# How a nanobody meets small ubiquitin-related modifier

Our starting design is a 118-residue nanobody set against a helix and the neighbouring strand and loops of its target, small ubiquitin-related modifier (SUMO) from the fish group Clupeocephala.

Target sequence: MADEKPKEAVKTESNEHINLKVAGQDGSIVQFKIKRHTPLIKLMKAYCDRQGLAMRQIRFRFDGQPVNETDTPSQLEMEDEDTIDVFQQQTGGLI

Starting nanobody: EVQLVESGGGLVQPGGSLTLSCAASGSISSFEFMAWYRQAPGKKRELVAGIFRGGLPVYADSVKGRFTISRDNAKNSVYLQMNSLRAEDTAVYYCAVTEDLLSDDYHWGQGTLVTVSS

Here is the predicted structure of the unmutated complex.
Amino acid sequence: MADEKPKEAVKTESNEHINLKVAGQDGSIVQFKIKRHTPLIKLMKAYCDRQGLAMRQIRFRFDGQPVNETDTPSQLEMEDEDTIDVFQQQTGGLI
Amino acid sequence: EVQLVESGGGLVQPGGSLTLSCAASGSISSFEFMAWYRQAPGKKRELVAGIFRGGLPVYADSVKGRFTISRDNAKNSVYLQMNSLRAEDTAVYYCAVTEDLLSDDYHWGQGTLVTVSS
């Protein structure tokens, strides 16, 4: 059965990199390719640098949950082409 | 090639403090990310703390509130202040830096051993 995709539960041992999408509230999408063990805070910093944003101005969430500073794609069980959502921080705050 | 030399490791009692230092052979202002990783026997190397070029620090949850990363550009050095040490902090601590934020091509130091034991 080719019903699908392998469950990926066998761990992605075949591929160190994963493609992730960062979705802004304006509908924009920026794609990144990172290793599954790379801390997501580095991706978020790269996103902010590319968009001209400060980290404290926005928040990042995956499946509605905040992304913590040292979370990795492997720890959050992300799969290829998963999306991280970006939300604007309305007033001062720290990430 | 940049060279990194860690120092400050040693034996300390639980609840004690240590300051780790990492001296670079050149200016640290060009690195996008500077970090301390640690590796305990039988475990994978894990990120403990990092600091971006702009000064923003990041910490593993297990060390938040106890460890502080900092940098001193005049001395081309990165520091890790470790307070309230616990037995589970025992590990070899490595300094690592990279010029490319999304690359895992770090320049690594040789490591300094921290042992927390009664």

Every structure and binding change here is computed by a model, not measured. Numbering runs sequentially along each chain, without an antibody scheme.

In the binder's CDR3 loop, Leu101 and Leu102 lie against the target helix around Ala46, while Asp104 and Tyr106 make polar contacts with target Lys42. In CDR2, Phe52 and Val58 meet target Ile41, and Leu56 rests on target Met55. The framework contributes too, including a salt bridge from its Lys64 to target Glu69. Each trial alters the best design so far, which we call the template.

## Lysine in place of Val58, tyrosine in place of Leu101, leucine in place of Asp104

Should we worry about what these substitutions do to binding? Yes, it is predicted to become far worse.

In the template, Val58 touches target Ile41 and Glu69, Leu101 lies on the target helix, and Asp104 pairs with target Lys42 while hydrogen bonding to target His37 and Thr38. The variant cannot be placed reliably. Leucine cannot supply aspartate's polar bonds, but any of the substitutions could be responsible.

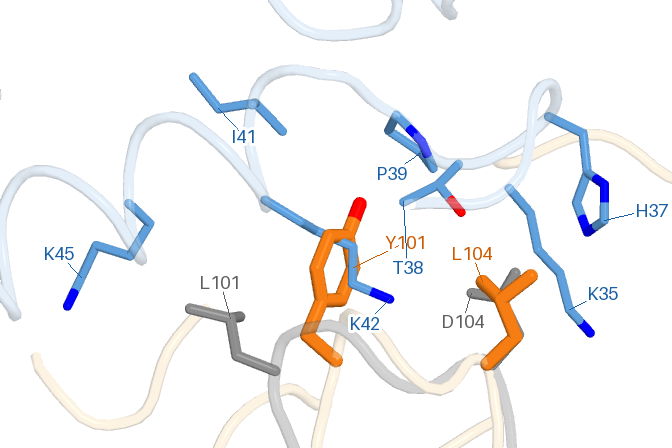
Tyrosine in place of Leu101 and leucine in place of Asp104, overlaid on the template's pose near target Thr38, Lys42 and Lys45, with old side chains gray, new ones orange and target residues blue. Throughout, dashed lines are the polar contacts of just the one model drawn; a bond that most other predictions lack is treated as absent in the text.

## Methionine in place of Leu56, alanine in place of Ser103, tryptophan in place of Asp104

Does this combination weaken or strengthen binding? It weakens it, by prediction.

Binder Leu56 rests on target Met55 beforehand, and Ser103 only grazes target Lys42; afterwards there is no dependable arrangement to inspect. A bulky, uncharged ring may suit Asp104's polar surroundings poorly, though this trial does not isolate it.

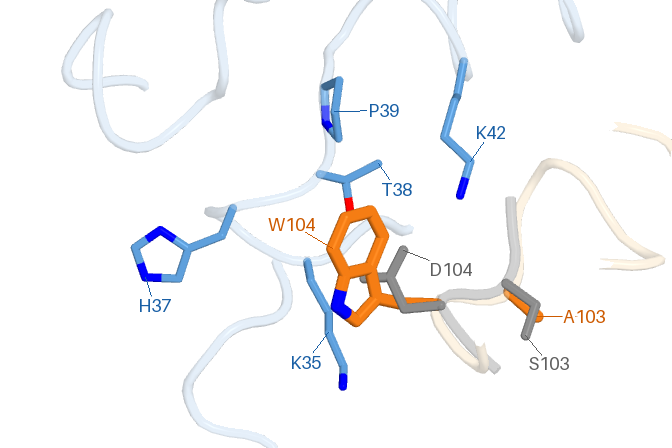
Tryptophan in place of Asp104 and alanine in place of Ser103, near target Lys35, Thr38 and Lys42.

## Valine in place of Phe52, alanine in place of Val58, valine in place of Leu101

Is this variant an upgrade or a downgrade? A predicted upgrade, and it becomes the template.

Each side chain shrinks but stays nonpolar, and the nanobody shifts. Its Val52 keeps target Ile41 and Lys45 while trading Lys42 for Met55. Its Ala58 retains the old neighbours, and its Val101 adds packing against target Lys42.

Elsewhere, binder Arg53 gains a backbone hydrogen bond to target Lys45, binder Tyr59 moves its backbone bond from target Glu69 to Thr70, and binder Lys64 loses its salt bridge. Smaller side chains may let the surfaces settle together, but no single substitution can take the credit.

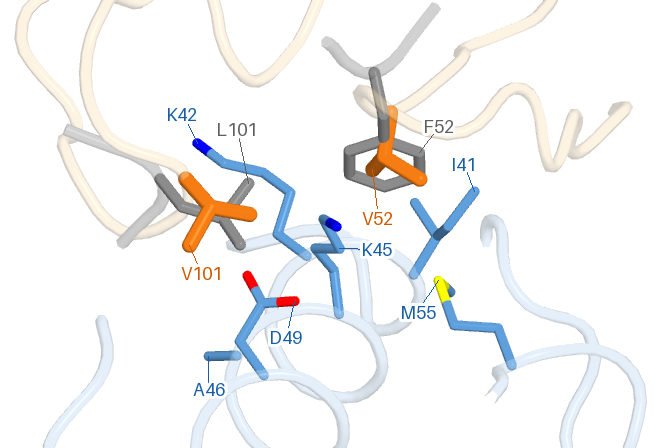
Valine in place of both Leu101 and Phe52, with target Ile41, Lys42, Lys45, Ala46 and Met55.

## Glutamate in place of Phe33, tyrosine in place of Thr98, glutamate in place of Val101

In what direction, if any, do these substitutions move binding? Sharply downward, in the model.

The template's Phe33 and Val101 both lean on target Lys42, which its Thr98 just brushes. No convincing complex emerges for the variant. Lysine has a hydrocarbon stem beneath its charged tip, so glutamates may spoil packing along that stem, although the added tyrosine could also be at fault.

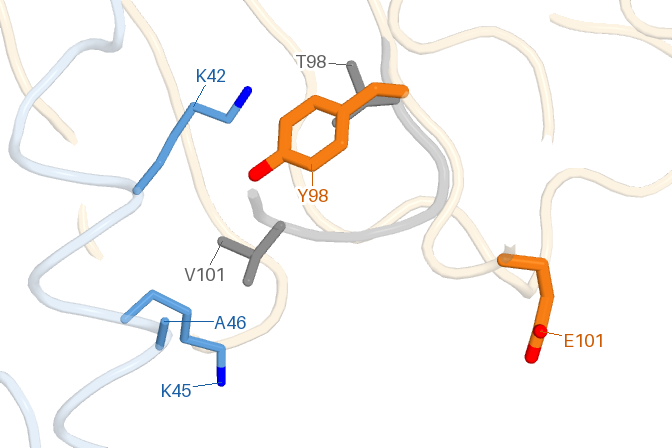
Glutamate in place of Val101 and tyrosine in place of Thr98, overlaid on the template's pose beside target Lys42, Lys45 and Ala46.

## Tryptophan in place of Pro57

Is this variant a poorer binder than the template? Yes, it is predicted to be far poorer.

Pro57, in CDR2, hardly reaches target Ile41, yet the variant has no trustworthy placement. So slight a contact does not explain the loss. Proline restricts the backbone and may help shape this loop.

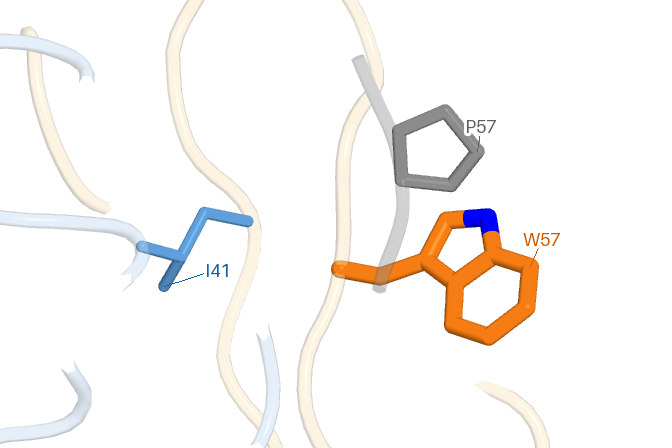
Tryptophan in place of Pro57, near target Ile41.

## Isoleucine in place of Leu102

How does this variant bind compared with the template? More weakly, according to the prediction.

Binder Leu102 reaches target Phe32 and Ile34 on the strand and Lys42 and Ala46 on the helix. Isoleucine keeps only Ile34 and Ala46, and a salt bridge gained between binder Asp104 and target Lys42 does not compensate. The two side chains are isomers, so shape probably matters: isoleucine branches closer to the backbone.

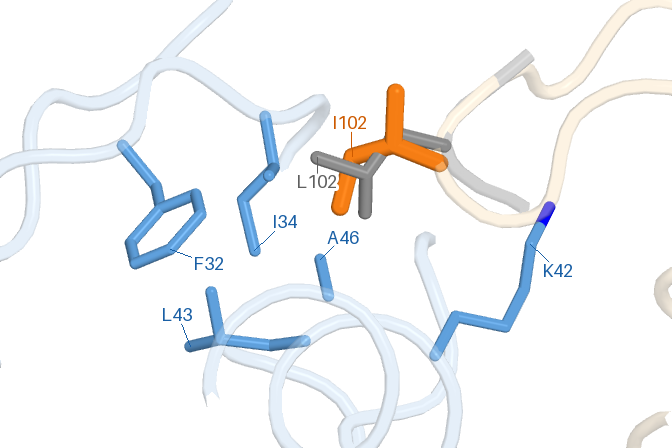
Isoleucine in place of Leu102, among target Phe32, Ile34, Lys42 and Ala46.

## Aspartate in place of Leu102

Is there reason to fear for binding with aspartate here? Yes, the model expects a large loss.

The template's leucine fills a mostly nonpolar groove between the target's strand and helix. With aspartate, the model finds no reliable fit. A short, charged side chain would probably give up both packing and its surrounding water to enter that groove.

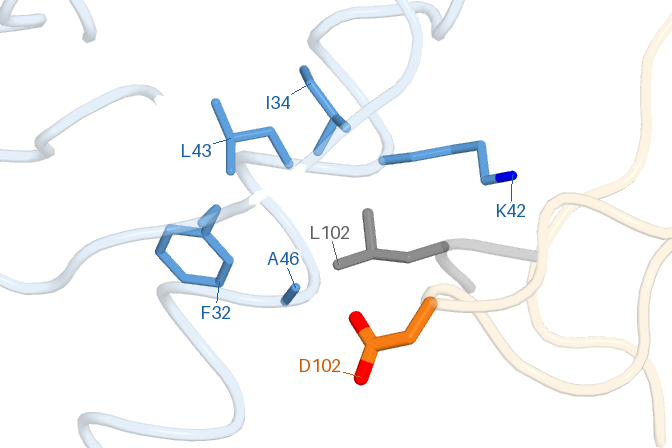
Aspartate in place of Leu102, with target Phe32, Ile34, Lys42 and Ala46.

## Tryptophan in place of Val52

Does tryptophan strengthen or weaken binding? It greatly weakens predicted binding.

Binder Val52 nestles among target Ile41, Lys45 and Met55, whereas the variant's position is uncertain. The large double ring probably lacks room, a reading consistent with the earlier gain when this position shrank alongside others.

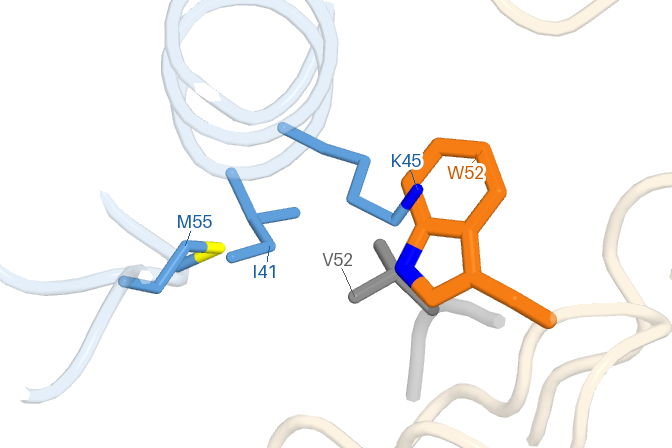
Tryptophan in place of Val52, beside target Ile41, Lys45 and Met55.

## Glutamine in place of Leu102

Is glutamine a step up or a step down? A step down in computed binding.

Of leucine's partners in the target groove, glutamine keeps only Ala46. Binder Val101 also loses its backbone hydrogen bond to target Lys42, although binder Phe33 gains target Ile41 and binder Asp104 pairs with Lys42. Even an uncharged polar group seems ill suited to this greasy spot.

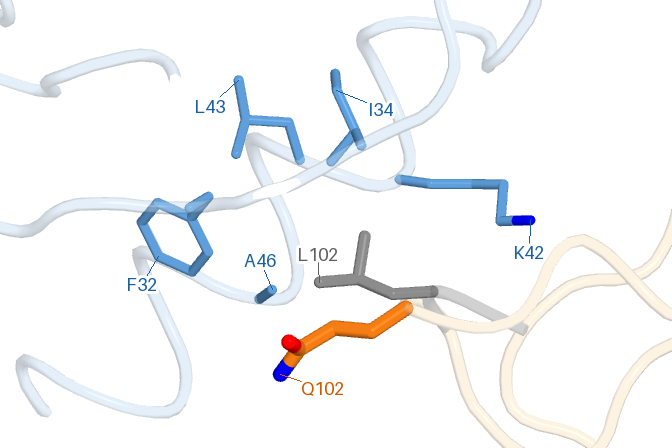
Glutamine in place of Leu102, near target Phe32, Ile34, Lys42 and Ala46.

## Phenylalanine in place of Asp104

Which way, if either, does phenylalanine push binding? Far downward, the model predicts.

In this template, Asp104 lies against target Lys35 and hydrogen bonds to target Thr38. Phenylalanine's ring cannot make that bond, and the variant settles into no clear position. This time the substitution stands alone, suggesting that the site prefers a small polar or acidic group.

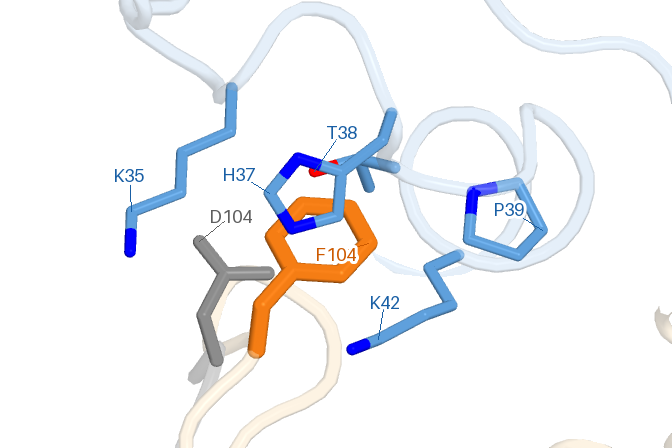
Phenylalanine in place of Asp104, overlaid on the template's pose near target Lys35, Thr38 and Lys42.

## Arginine in place of Pro57

Does arginine make a poorer binder than the template? Yes, a much poorer one by prediction.

Proline's glancing contact with target Ile41 gives way to a complex too uncertain to read. Arginine and tryptophan differ chemically yet fare alike, which could reflect either their bulk or the missing proline.

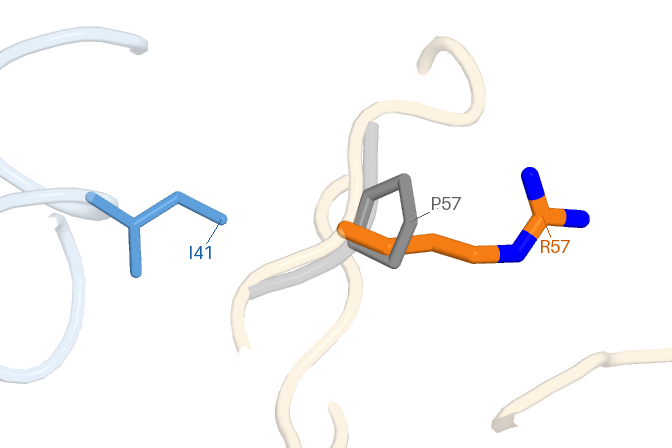
Arginine in place of Pro57, overlaid on the template's pose near target Ile41.

## Aspartate in place of Thr98

How does binding compare once aspartate is here? It is predicted to be tighter, and the substitution joins the template.

Threonine only skims target Lys42, while aspartate forms a salt bridge with it. Binder Asp104 also gains a bridge to that lysine, and binder Ser103 loses its backbone bond to it. The benefit plausibly comes from CDR3 gathering negative charge around the positive tip.

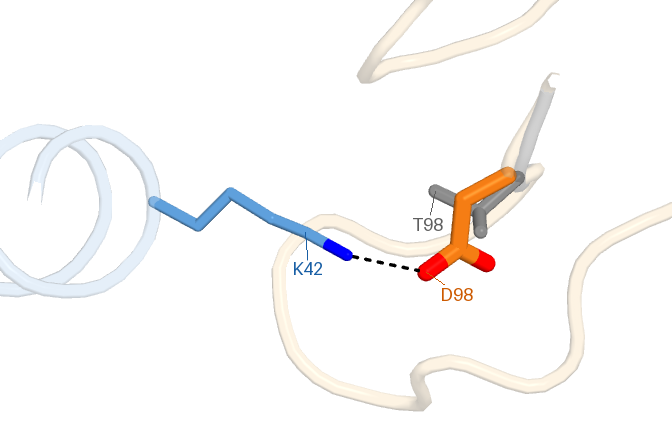
Aspartate in place of Thr98 beside target Lys42, with the earlier binder overlaid on the variant's pose.

## Glycine in place of Ser103

Need we worry about binding with glycine here? No, predicted binding is about the same, and the template keeps serine.

Serine scarcely meets target Lys35; glycine makes a backbone hydrogen bond to target Lys42. Meanwhile binder Asp104 switches its salt bridge from target Lys42 to Lys35 and loses its hydrogen bond to target Thr38, and binder Tyr106 loses its bond to Lys42. Gains and losses appear to cancel.

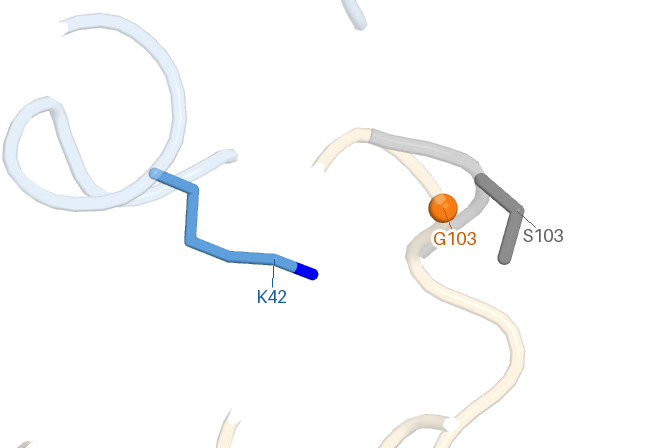
Glycine in place of Ser103, beside target Lys42.

## Isoleucine in place of Pro57

Is isoleucine an upgrade or a downgrade for binding? A large downgrade, as modelled.

Like proline, it merely grazes target Ile41, but binder Val52 now loses contact with target Met55. With aromatic, charged and aliphatic replacements all faring badly, proline's likely job is to hold CDR2 in shape for its neighbours.

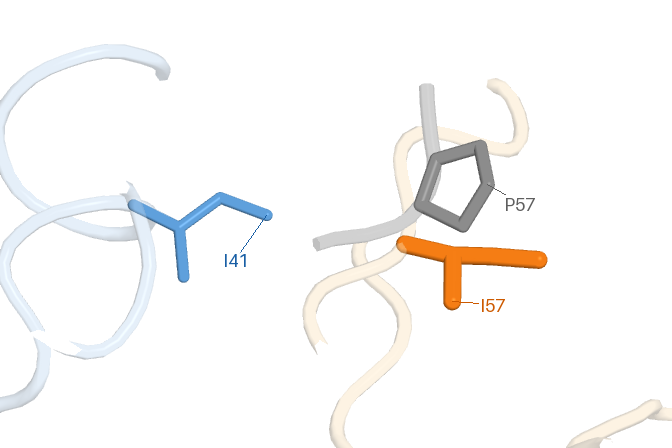
Isoleucine in place of Pro57, near target Ile41.

## Valine in place of Leu56

Where, if anywhere, does valine move binding? Upward in the prediction, so it is carried into the template.

By now binder Leu56 no longer rests on target Met55 and only brushes target Ile41 and Arg56. Valine restores the Met55 contact, and binder Phe33 gains target Ile41, although binder Arg53 loses its backbone bond to target Lys45. The compact side chain seems to fit this nonpolar patch better.

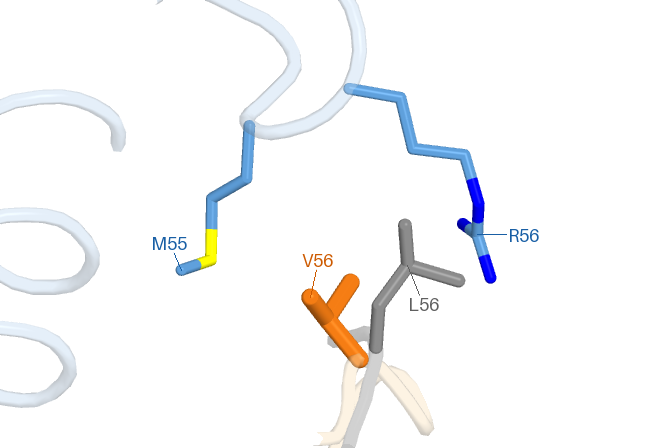
Valine in place of Leu56, with target Met55 and Arg56.

## Leucine in place of Met34

Is the leucine variant a weaker binder than the template? No, it is computed to be about equivalent, and methionine stays.

Neither residue at this CDR1 position touches the target consistently. Elsewhere, binder Val52 gains target Lys42 and binder Arg53 regains its backbone bond, while binder Phe33 and Ala58 leave target Ile41 and binder Val56 leaves target Met55. Contacts can evidently reshuffle with little net effect.

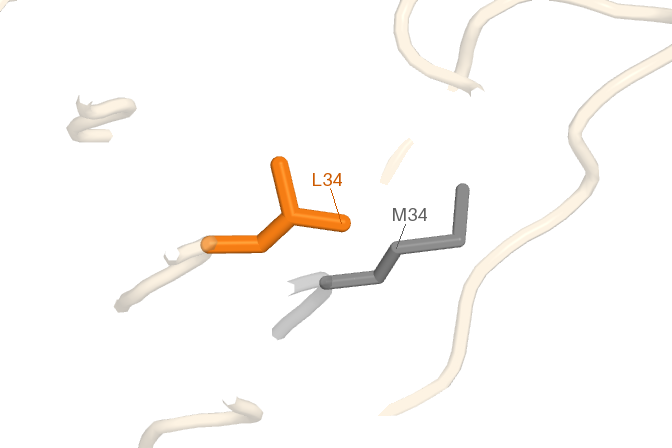
Leucine in place of Met34, with no target residue close enough to draw.

## Glutamate in place of Tyr106

How does this variant hold the target compared with the template? More weakly, the model says.

Tyrosine's hydrogen bond to target Lys42 becomes a salt bridge. However, binder Val101 loses its backbone bond to that lysine, and binder Asp104 lets go of target Thr38. With binder Asp98 and Asp104 already nearby, another negative charge may unsettle the loop.

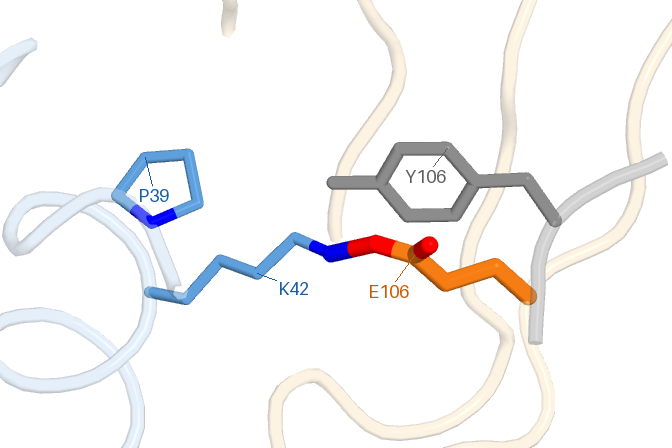
Glutamate in place of Tyr106, near target Pro39 and Lys42.

## Isoleucine in place of Val56

Does isoleucine loosen or tighten binding? It is predicted to loosen it, so valine stays.

Valine's packing against target Met55 gives way to a faint touch on target Ile41. Binder Phe33 loses Ile41 as binder Arg53 regains its backbone bond to target Lys45. This resembles the arrangement just before valine arrived, suggesting that one extra carbon is too much here.

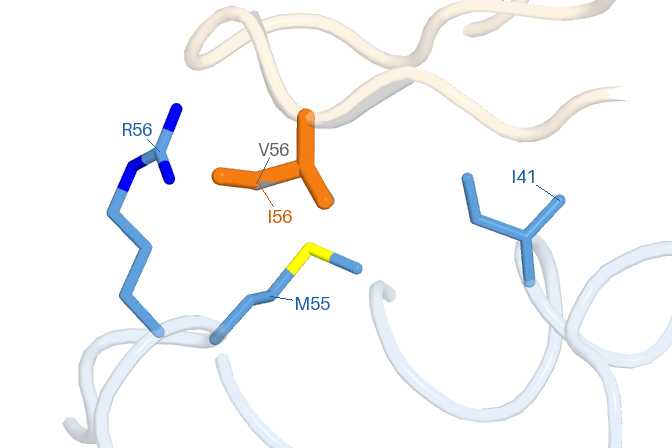
Isoleucine in place of Val56 near target Ile41, Met55 and Arg56, with the template overlaid on the variant's pose.

## What this target asks of a binder

The best design carries valine in place of Phe52, Leu56 and Leu101, alanine in place of Val58, and aspartate in place of Thr98. It is predicted to bind far better than the starting design, with moderate confidence in the modelled interface.

Final nanobody: EVQLVESGGGLVQPGGSLTLSCAASGSISSFEFMAWYRQAPGKKRELVAGIVRGGVPAYADSVKGRFTISRDNAKNSVYLQMNSLRAEDTAVYYCAVDEDVLSDDYHWGQGTLVTVSS

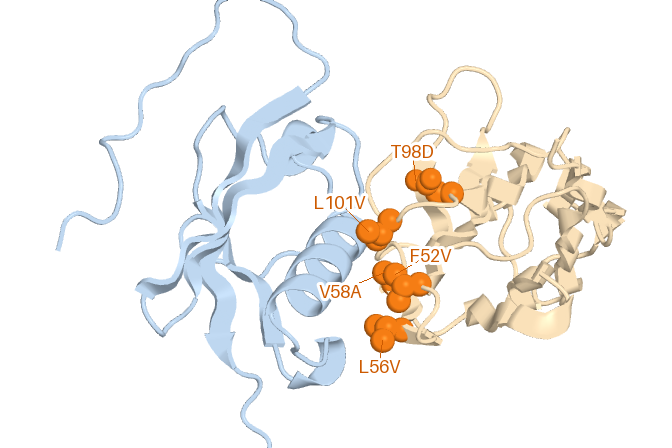
The whole final complex, with the target pale blue, the binder pale orange and side chains that differ from the start as orange spheres.

The predictions favor a binder that serves both parts of target Lys42. Binder Asp98, Asp104 and Tyr106 offer acidic and hydrogen-bonding partners for its tip, while Phe33, Val101 and Leu102 offer nonpolar surfaces for its stem. At binder position 102, in the groove by target Ile34 and Ala46, leucine outperforms every replacement tried.

Around target Ile41 and Met55, they favor small nonpolar side chains: binder Val52, Val56 and Ala58, with Pro57 retained. The gains from Val52, Ala58 and Val101 are established only as a group.

They argue against bulky rings at binder positions 52 and 104, a larger side chain than valine at 56, polar groups at 102, another acid at 106, and replacing Pro57, however little of the target it touches.